# Nanobody mutations at the helical face of a Myb/SANT-like domain

The surface covered by the nanobody (VHH) was a mostly helical face with an adjoining loop, mixing leucines with charged and small polar side chains. It belonged to a Myb/SANT-like DNA-binding domain-containing protein from Clupeocephala. Binding was never measured, and all structures and outcomes below came from computational prediction.

Target sequence: MADGSGSACGEVIFKWSRSAIEAFIKARIEKERLFTGEKNSALSAWKTILLELGLADKVTPQQARKKWDNLKKKYKELKCPPSGSGTDNGEATAATWPWFSLMDEALGN

Starting nanobody: QVQLQESGGGLVEAGGSLRLSCLGSGLISRMEAVGWFRQAPGKEREFVASILMSSGSTNYADSVKGRFTISRDNAKNTVYLQMSSLKPEDTAVYYCAGLTRSADLVWGQGTQVTVSS

Computed backbone of the complex, before any changes:
Amino acid sequence: MADGSGSACGEVIFKWSRSAIEAFIKARIEKERLFTGEKNSALSAWKTILLELGLADKVTPQQARKKWDNLKKKYKELKCPPSGSGTDNGEATAATWPWFSLMDEALGN
Amino acid sequence: QVQLQESGGGLVEAGGSLRLSCLGSGLISRMEAVGWFRQAPGKEREFVASILMSSGSTNYADSVKGRFTISRDNAKNTVYLQMSSLKPEDTAVYYCAGLTRSADLVWGQGTQVTVSS
Repeated sequence: MADGSGSACGEVIFKWSRSAIEAFIKARIEKERLFTGEKNSALSAWKTILLELGLADKVTPQQARKKWDNLKKKYKELKCPPSGSGTDNGEATAATWPWFSLMDEALGN
Repeated sequence: QVQLQESGGGLVEAGGSLRLSCLGSGLISRMEAVGWFRQAPGKEREFVASILMSSGSTNYADSVKGRFTISRDNAKNTVYLQMSSLKPEDTAVYYCAGLTRSADLVWGQGTQVTVSS
């Protein structure tokens, strides 16, 4: 469970709605140039994104990075599925996952 | 650590304007970003506006877009929130927050804005 409440000891729990995830992906795309690879650039970039989304007091930079990594992993699985990993069990596909187009814009080749 | 101090709050009639100021004890231009947040009685604190200190790029909550403007004056070491077309729903304590280059989030003490109908 994400704990974005630093001073209020769990009184506010942030839940990732569809619109929040969409805004998060768009902000990450818009701030791509802040992820330079220099020391602490990613931490600073995530905090900037969180401040602009109004989430700075609810979501930590580590939680934001994890959310982004999970979105990247899902996108890569849907774009190039491993052999034998079809949709037999009702899993999402590139056509059904709501954020596939945005993630393709961010990572596509 | 930089300390932030808000000023400019007060009582204003609906449709009126106020300008809030956020003054830093150290150079606010060396922060990564500065934002304004507000908290109405019984509600969670919510984002209002932000500015990236390096580029001047701004962002606004939908509820204030077109009515509020965030700006900076580096010579006066101040970030402003110009509020116009104020509504009773804008009544809140307004906080400025700064993101330092060490990735710490620093908050001011808040300034009360009350919009009467």

Residues were numbered sequentially along each chain, without an antibody numbering scheme. Each candidate was made from the best design so far, the template, and compared with it.

## The surface around target Lys47, Thr48 and Glu52

The alanine 33 to valine variant, in CDR1, was predicted to bind the target better and became the template. The starting design had no reliable placement on the target, whereas Val33 rested against target Thr48. Its additional methyl groups probably supplied nonpolar contact beyond the reach of alanine.

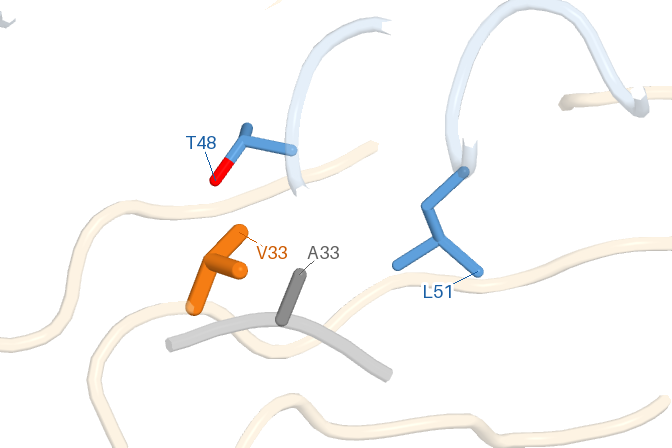
Alanine 33 to valine near target Thr48 and Leu51, with the old side chain gray, the new one orange and target residues blue. Throughout, dashed lines are the polar contacts of just the one model drawn; the description keeps to bonds found in a majority of the models.

Upon mutation of serine 50 to asparagine in CDR2, the complex was predicted to form far less readily. Ser50 had touched target Glu52 and hydrogen-bonded to it. Asparagine can also donate hydrogen bonds, but this candidate could not be placed reliably, suggesting that size or geometry mattered too.

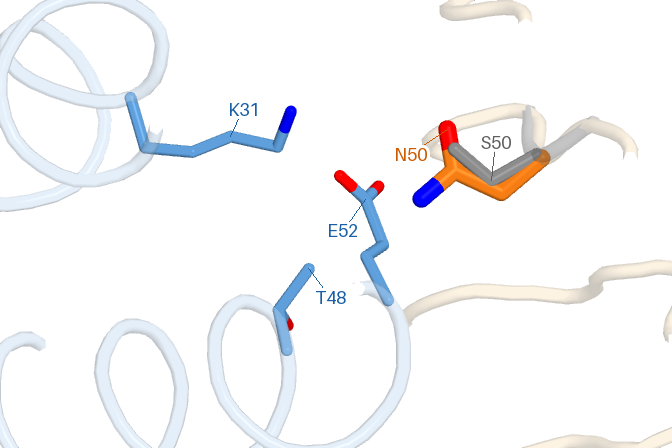
Serine 50 to asparagine, overlaid on the earlier complex, with target Lys31, Thr48 and Glu52.

With serine 50 changed to tyrosine, the modelled complex seemed more loosely bound. The binding arrangement again became uncertain. Tyrosine retains a hydroxyl, but at the end of a large ring, probably too far out to reproduce the serine's bond to target Glu52.

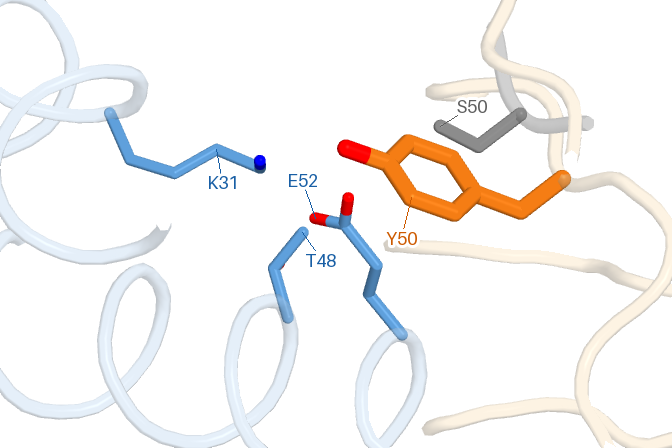
Serine 50 to tyrosine, with target Lys31, Thr48 and Glu52.

The leucine 99 to proline variant, in CDR3, was predicted to bind worse. Leu99 had lain against target Lys47, and no dependable arrangement emerged with proline. Its shorter reach and constrained backbone may both have contributed.

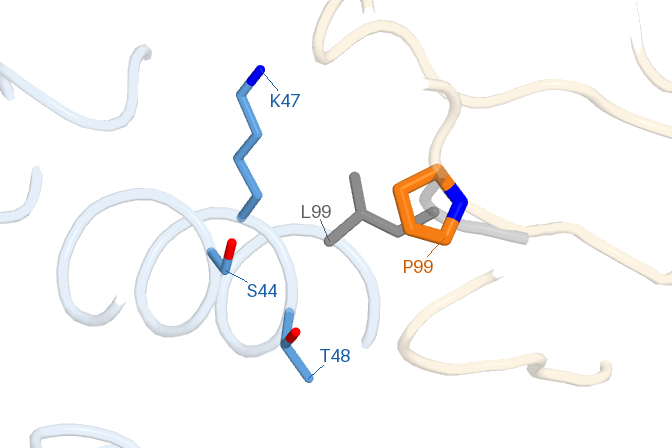
Leucine 99 to proline, overlaid on the earlier complex, with target Ser44, Lys47 and Thr48.

Upon mutation of glutamate 32 to aspartate in CDR1, the complex was predicted to form more readily, and the mutation was carried forward. Glu32 had only grazed target Ser44, while Asp32 lay against target Lys47 and formed a salt bridge with it. Binder Val33 also reached that lysine, and binder Thr100 gained a backbone hydrogen bond to it. The shorter side chain apparently positioned the same charge more usefully.

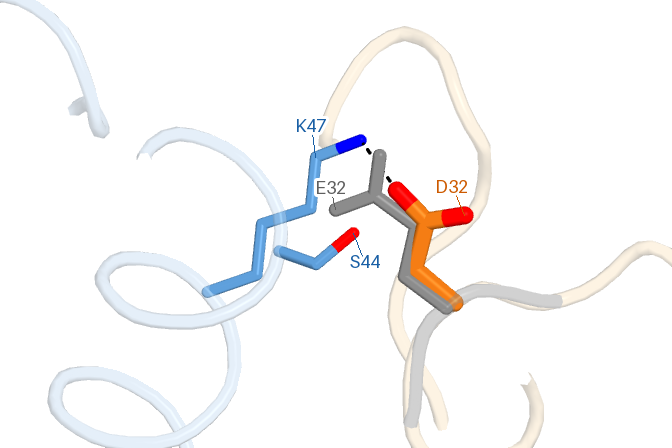
Glutamate 32 to aspartate, with the old binder overlaid on the new complex, near target Ser44 and Lys47.

## The target loop and the region of Leu34 and Leu51

With leucine 105 changed to asparagine in CDR3, the modelled complex seemed much more loosely bound. Leu105 had covered Ala56 and Asp57 in the target loop, and the candidate had no well-defined placement. A polar amide was probably a poor substitute for that hydrophobic cover.

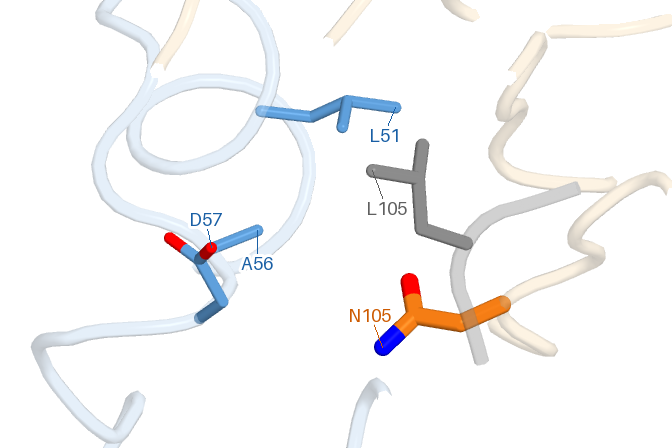
Leucine 105 to asparagine, with target Leu51, Ala56 and Asp57.

The leucine 52 to phenylalanine variant, in CDR2, was predicted to bind worse. The ring kept the leucine's contacts with target Leu34 and Ser44 and added Thr48. The contacts alone did not explain the decline, although a rigid ring may have fitted less comfortably.

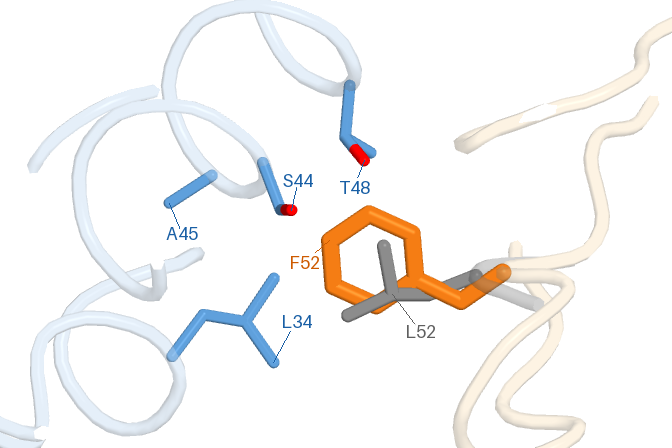
Leucine 52 to phenylalanine, with target Leu34, Ser44, Ala45 and Thr48.

Upon mutation of valine 33 to isoleucine, the complex was predicted to form less readily. Val33 had touched target Lys47, Thr48 and Leu51, but Ile33 kept only Leu51. The nanobody shifted, separating its Ser50 from target Glu52 and its Leu99 from target Ala56. The site appeared to suit a side chain larger than alanine but smaller than isoleucine.

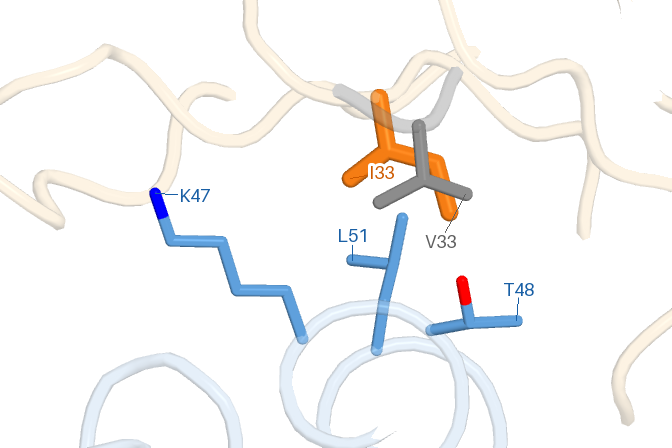
Valine 33 to isoleucine, with target Lys47, Thr48 and Leu51.

With glycine 35 changed to isoleucine in CDR1, the modelled complex seemed much more tightly bound, and this candidate became the template. Gly35 had scarcely reached target Leu51, whereas Ile35 made hydrophobic contact with it. The nanobody also moved, bringing its Leu99 against target Thr48 and its Ala103 against target Leu43. Binder Asp32 exchanged its salt bridge for a hydrogen bond to target Ser44, and binder Val33 left target Lys47. The gain may have owed as much to this repositioning as to the new side chain.

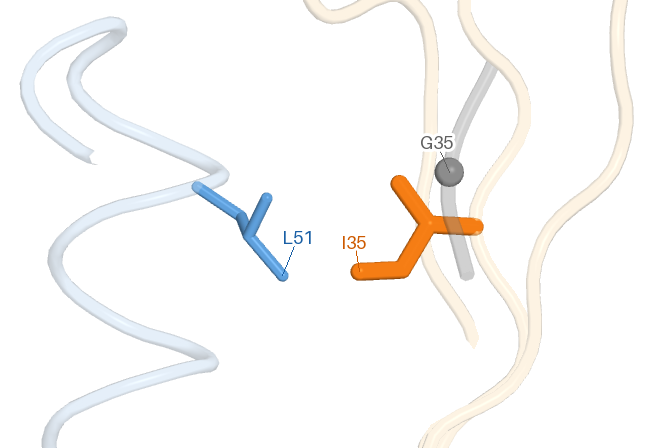
Glycine 35 to isoleucine, with target Leu51.

The serine 50 to asparagine variant, made on this newer template, was predicted to bind far worse. The hydrogen bond to target Glu52 disappeared, Asn50 found no stable partner, and the nanobody sat in a different orientation. The preference for serine thus held on both templates.

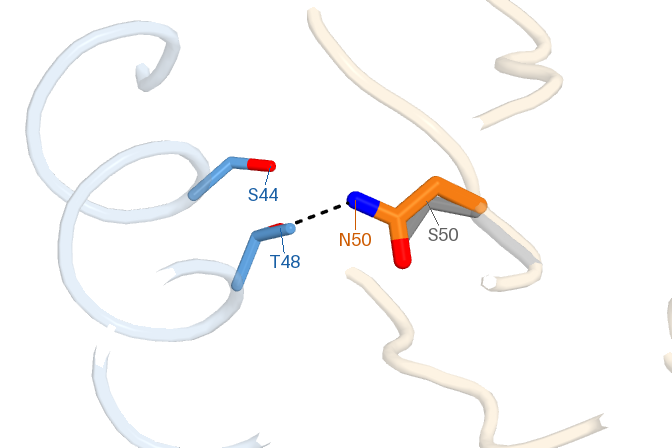
Serine 50 to asparagine, with the old binder overlaid on the new complex, near target Ser44 and Thr48.

## The surface between target Leu43 and Pro61

Upon combined mutation of arginine 30 to serine, serine 55 to glycine and leucine 99 to tryptophan, the complex was predicted to form far less readily. Binder positions 30 and 55 made no lasting target contact before or after. Leu99 had touched target Lys47, Thr48 and Leu51, and in a different binding arrangement Trp99 gave up Thr48 and added Leu50, Ala56 and Pro61. The wider contact did not explain the loss, which could not be assigned to any single mutation.

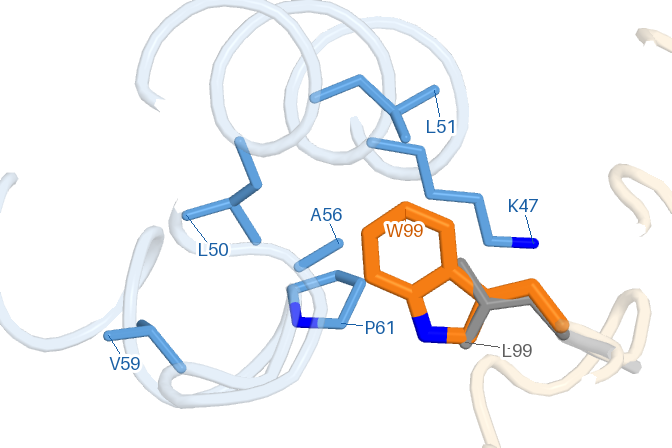
Leucine 99 to tryptophan, with the old binder overlaid on the new complex, near target Lys47, Leu50, Leu51, Ala56, Val59 and Pro61.

With leucine 52 changed to isoleucine, leucine 99 to phenylalanine and alanine 103 to serine, the modelled complex seemed more tightly bound, and all three were carried forward. Ile52 kept target Leu34 and added Ser44. Phe99 kept target Lys47 and Leu51 and traded Thr48 for Ala56 and Pro61. Ala103 had touched target Leu43 and Ser44 and made a backbone hydrogen bond to Lys47, while Ser103 had only a hydrogen bond to that lysine.

The accompanying shift restored the salt bridge of binder Asp32 and brought binder Val33 to target Ser44, but drew binder Phe37 and Leu105 away from target Leu51. This candidate alone could not separate the three contributions.

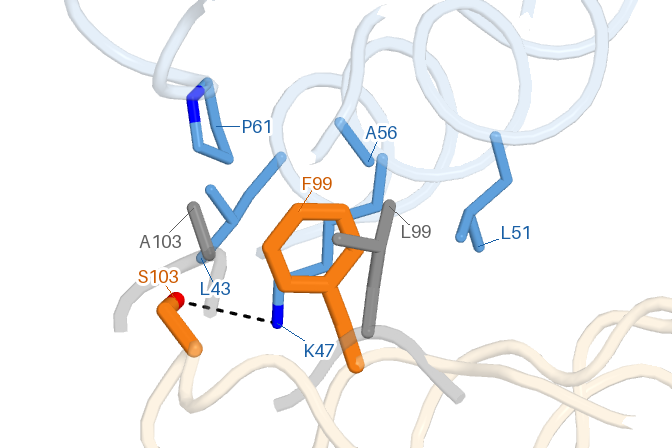
Leucine 99 to phenylalanine and alanine 103 to serine, with the old binder overlaid on the new complex, near target Leu43, Lys47, Leu51, Ala56 and Pro61.

The isoleucine 35 to glycine variant was predicted to bind about as well, and the template kept Ile35. Position 35 lost contact with target Leu51, and binder Ser50 and Val33 lost target Glu52 and Thr48, respectively. In possible compensation, binder Phe37 reached target Leu51, Phe99 reached Leu50, and Asp32 settled against Ser44. The value of Ile35 therefore seemed to depend on the rest of the interface.

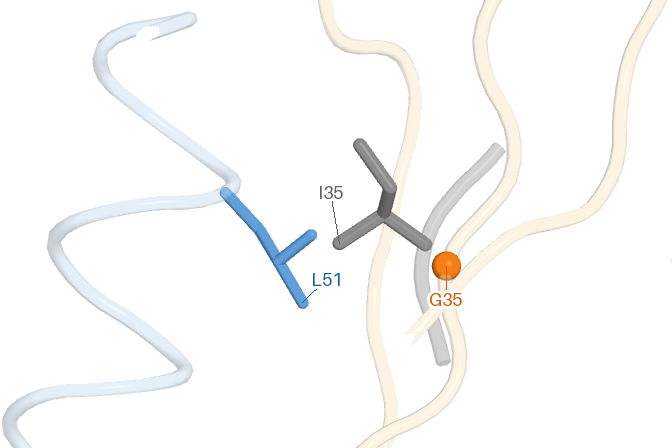
Isoleucine 35 to glycine, with target Leu51.

Upon mutation of glycine 98 to lysine in CDR3, the complex was predicted to form far less readily. Gly98 had just brushed target Leu51, and the candidate could not be positioned with confidence. A long, charged side chain probably found neither room nor a partner beside that leucine.

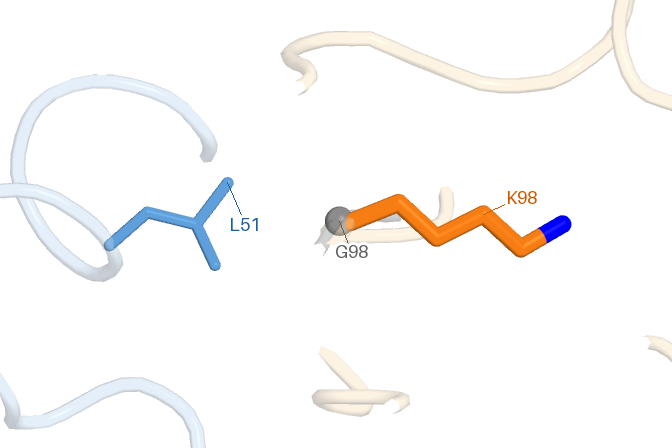
Glycine 98 to lysine, overlaid on the earlier complex, with target Leu51.

With phenylalanine 99 returned to leucine, the modelled complex seemed more loosely bound. Leu99 touched target Ser44 and Lys47 but no longer Leu51, Ala56 or Pro61. The nanobody shifted, costing its Asp32 the salt bridge, and new contacts from its Phe37 and Ser103 did not make up the difference. This reversion isolated a benefit of Phe99, probably from spanning the nonpolar patch.

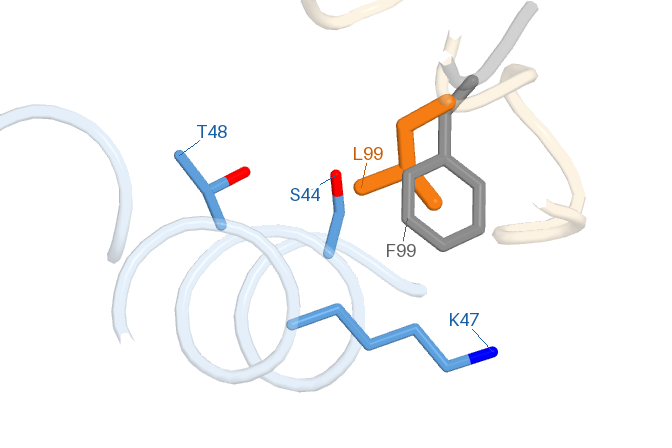
Phenylalanine 99 to leucine, with the old binder overlaid on the new complex, near target Ser44, Lys47 and Thr48.

The isoleucine 52 to tyrosine variant was predicted to bind far worse. Like phenylalanine earlier, tyrosine retained target Leu34 and Ser44 and added Thr48, and here binder Val33 lost target Ser44. Both results suggested that aromatic bulk fitted this site poorly.

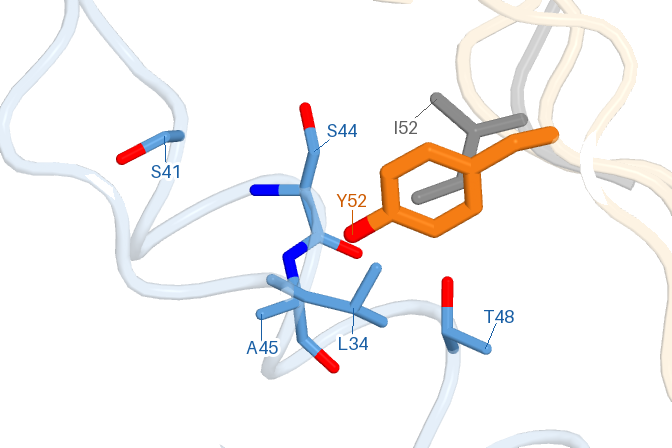
Isoleucine 52 to tyrosine, with target Leu34, Ser41, Ser44, Ala45 and Thr48.

Upon mutation of serine 103 to proline in CDR3, the complex was predicted to form less readily. Pro103 touched target Lys47 but lacked the serine's hydrogen bond, and binder Ser50 lost target Glu52. Binder Asp32 gained contact with target Ser44, and binder Asn59 with target Lys31 and Arg33, but these apparently did not offset the lost bonds.

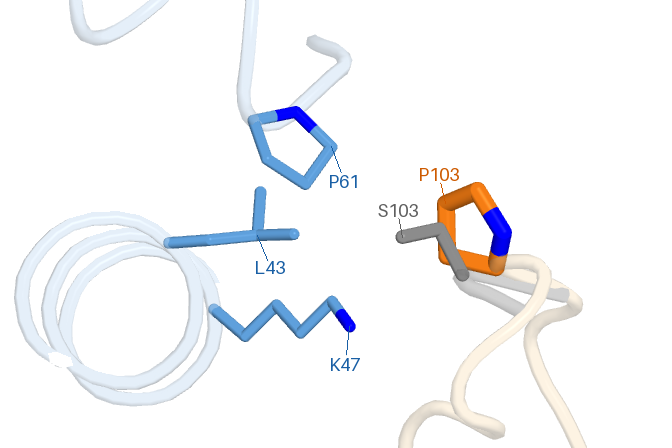
Serine 103 to proline, with target Leu43, Lys47 and Pro61.

## The resulting interface

The best design carried Asp32, Val33, Ile35, Ile52, Phe99 and Ser103. It had a confidently modelled interface and was predicted to bind far better than the starting nanobody.

Final nanobody: QVQLQESGGGLVEAGGSLRLSCLGSGLISRMDVVIWFRQAPGKEREFVASIIMSSGSTNYADSVKGRFTISRDNAKNTVYLQMSSLKPEDTAVYYCAGFTRSSDLVWGQGTQVTVSS

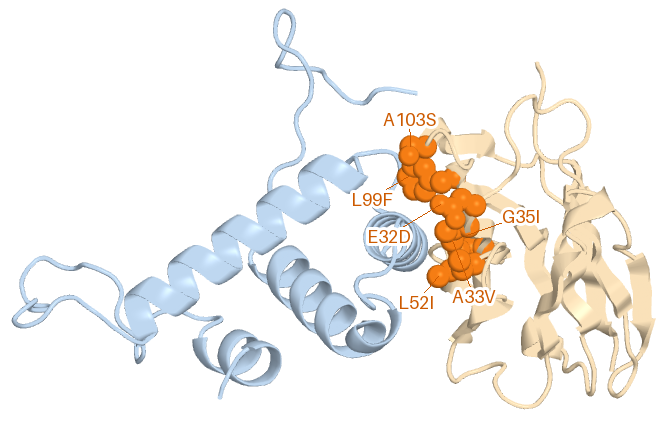
The final complex, with the target pale blue, the binder pale orange and side chains that differ from the start as orange spheres.

The predictions favored a binder that surrounded target Lys47, with aspartate at position 32 for a salt bridge and Thr100 and Ser103 for hydrogen bonds. Nonpolar contact came from valine at 33 against the target helix, phenylalanine at 99 across target Leu51, Ala56 and Pro61, and leucine at 105 on the target loop. Isoleucine at 35 helped greatly when introduced but was dispensable later.

Position 52 called for a branched aliphatic side chain beside target Leu34, and position 50 for a small serine facing target Glu52. Binder Phe47 and Asn59 also met that glutamate, while binder Ser57 bonded to target Arg33 and binder Trp107 touched target Asp57, though none of these was varied.

The predictions disfavored larger residues at 50, isoleucine at 33, aromatic rings at 52, lysine at 98, proline at 99 or 103, and asparagine at 105. Overall, they favored side chains sized to their sites over those that simply touched more of the target.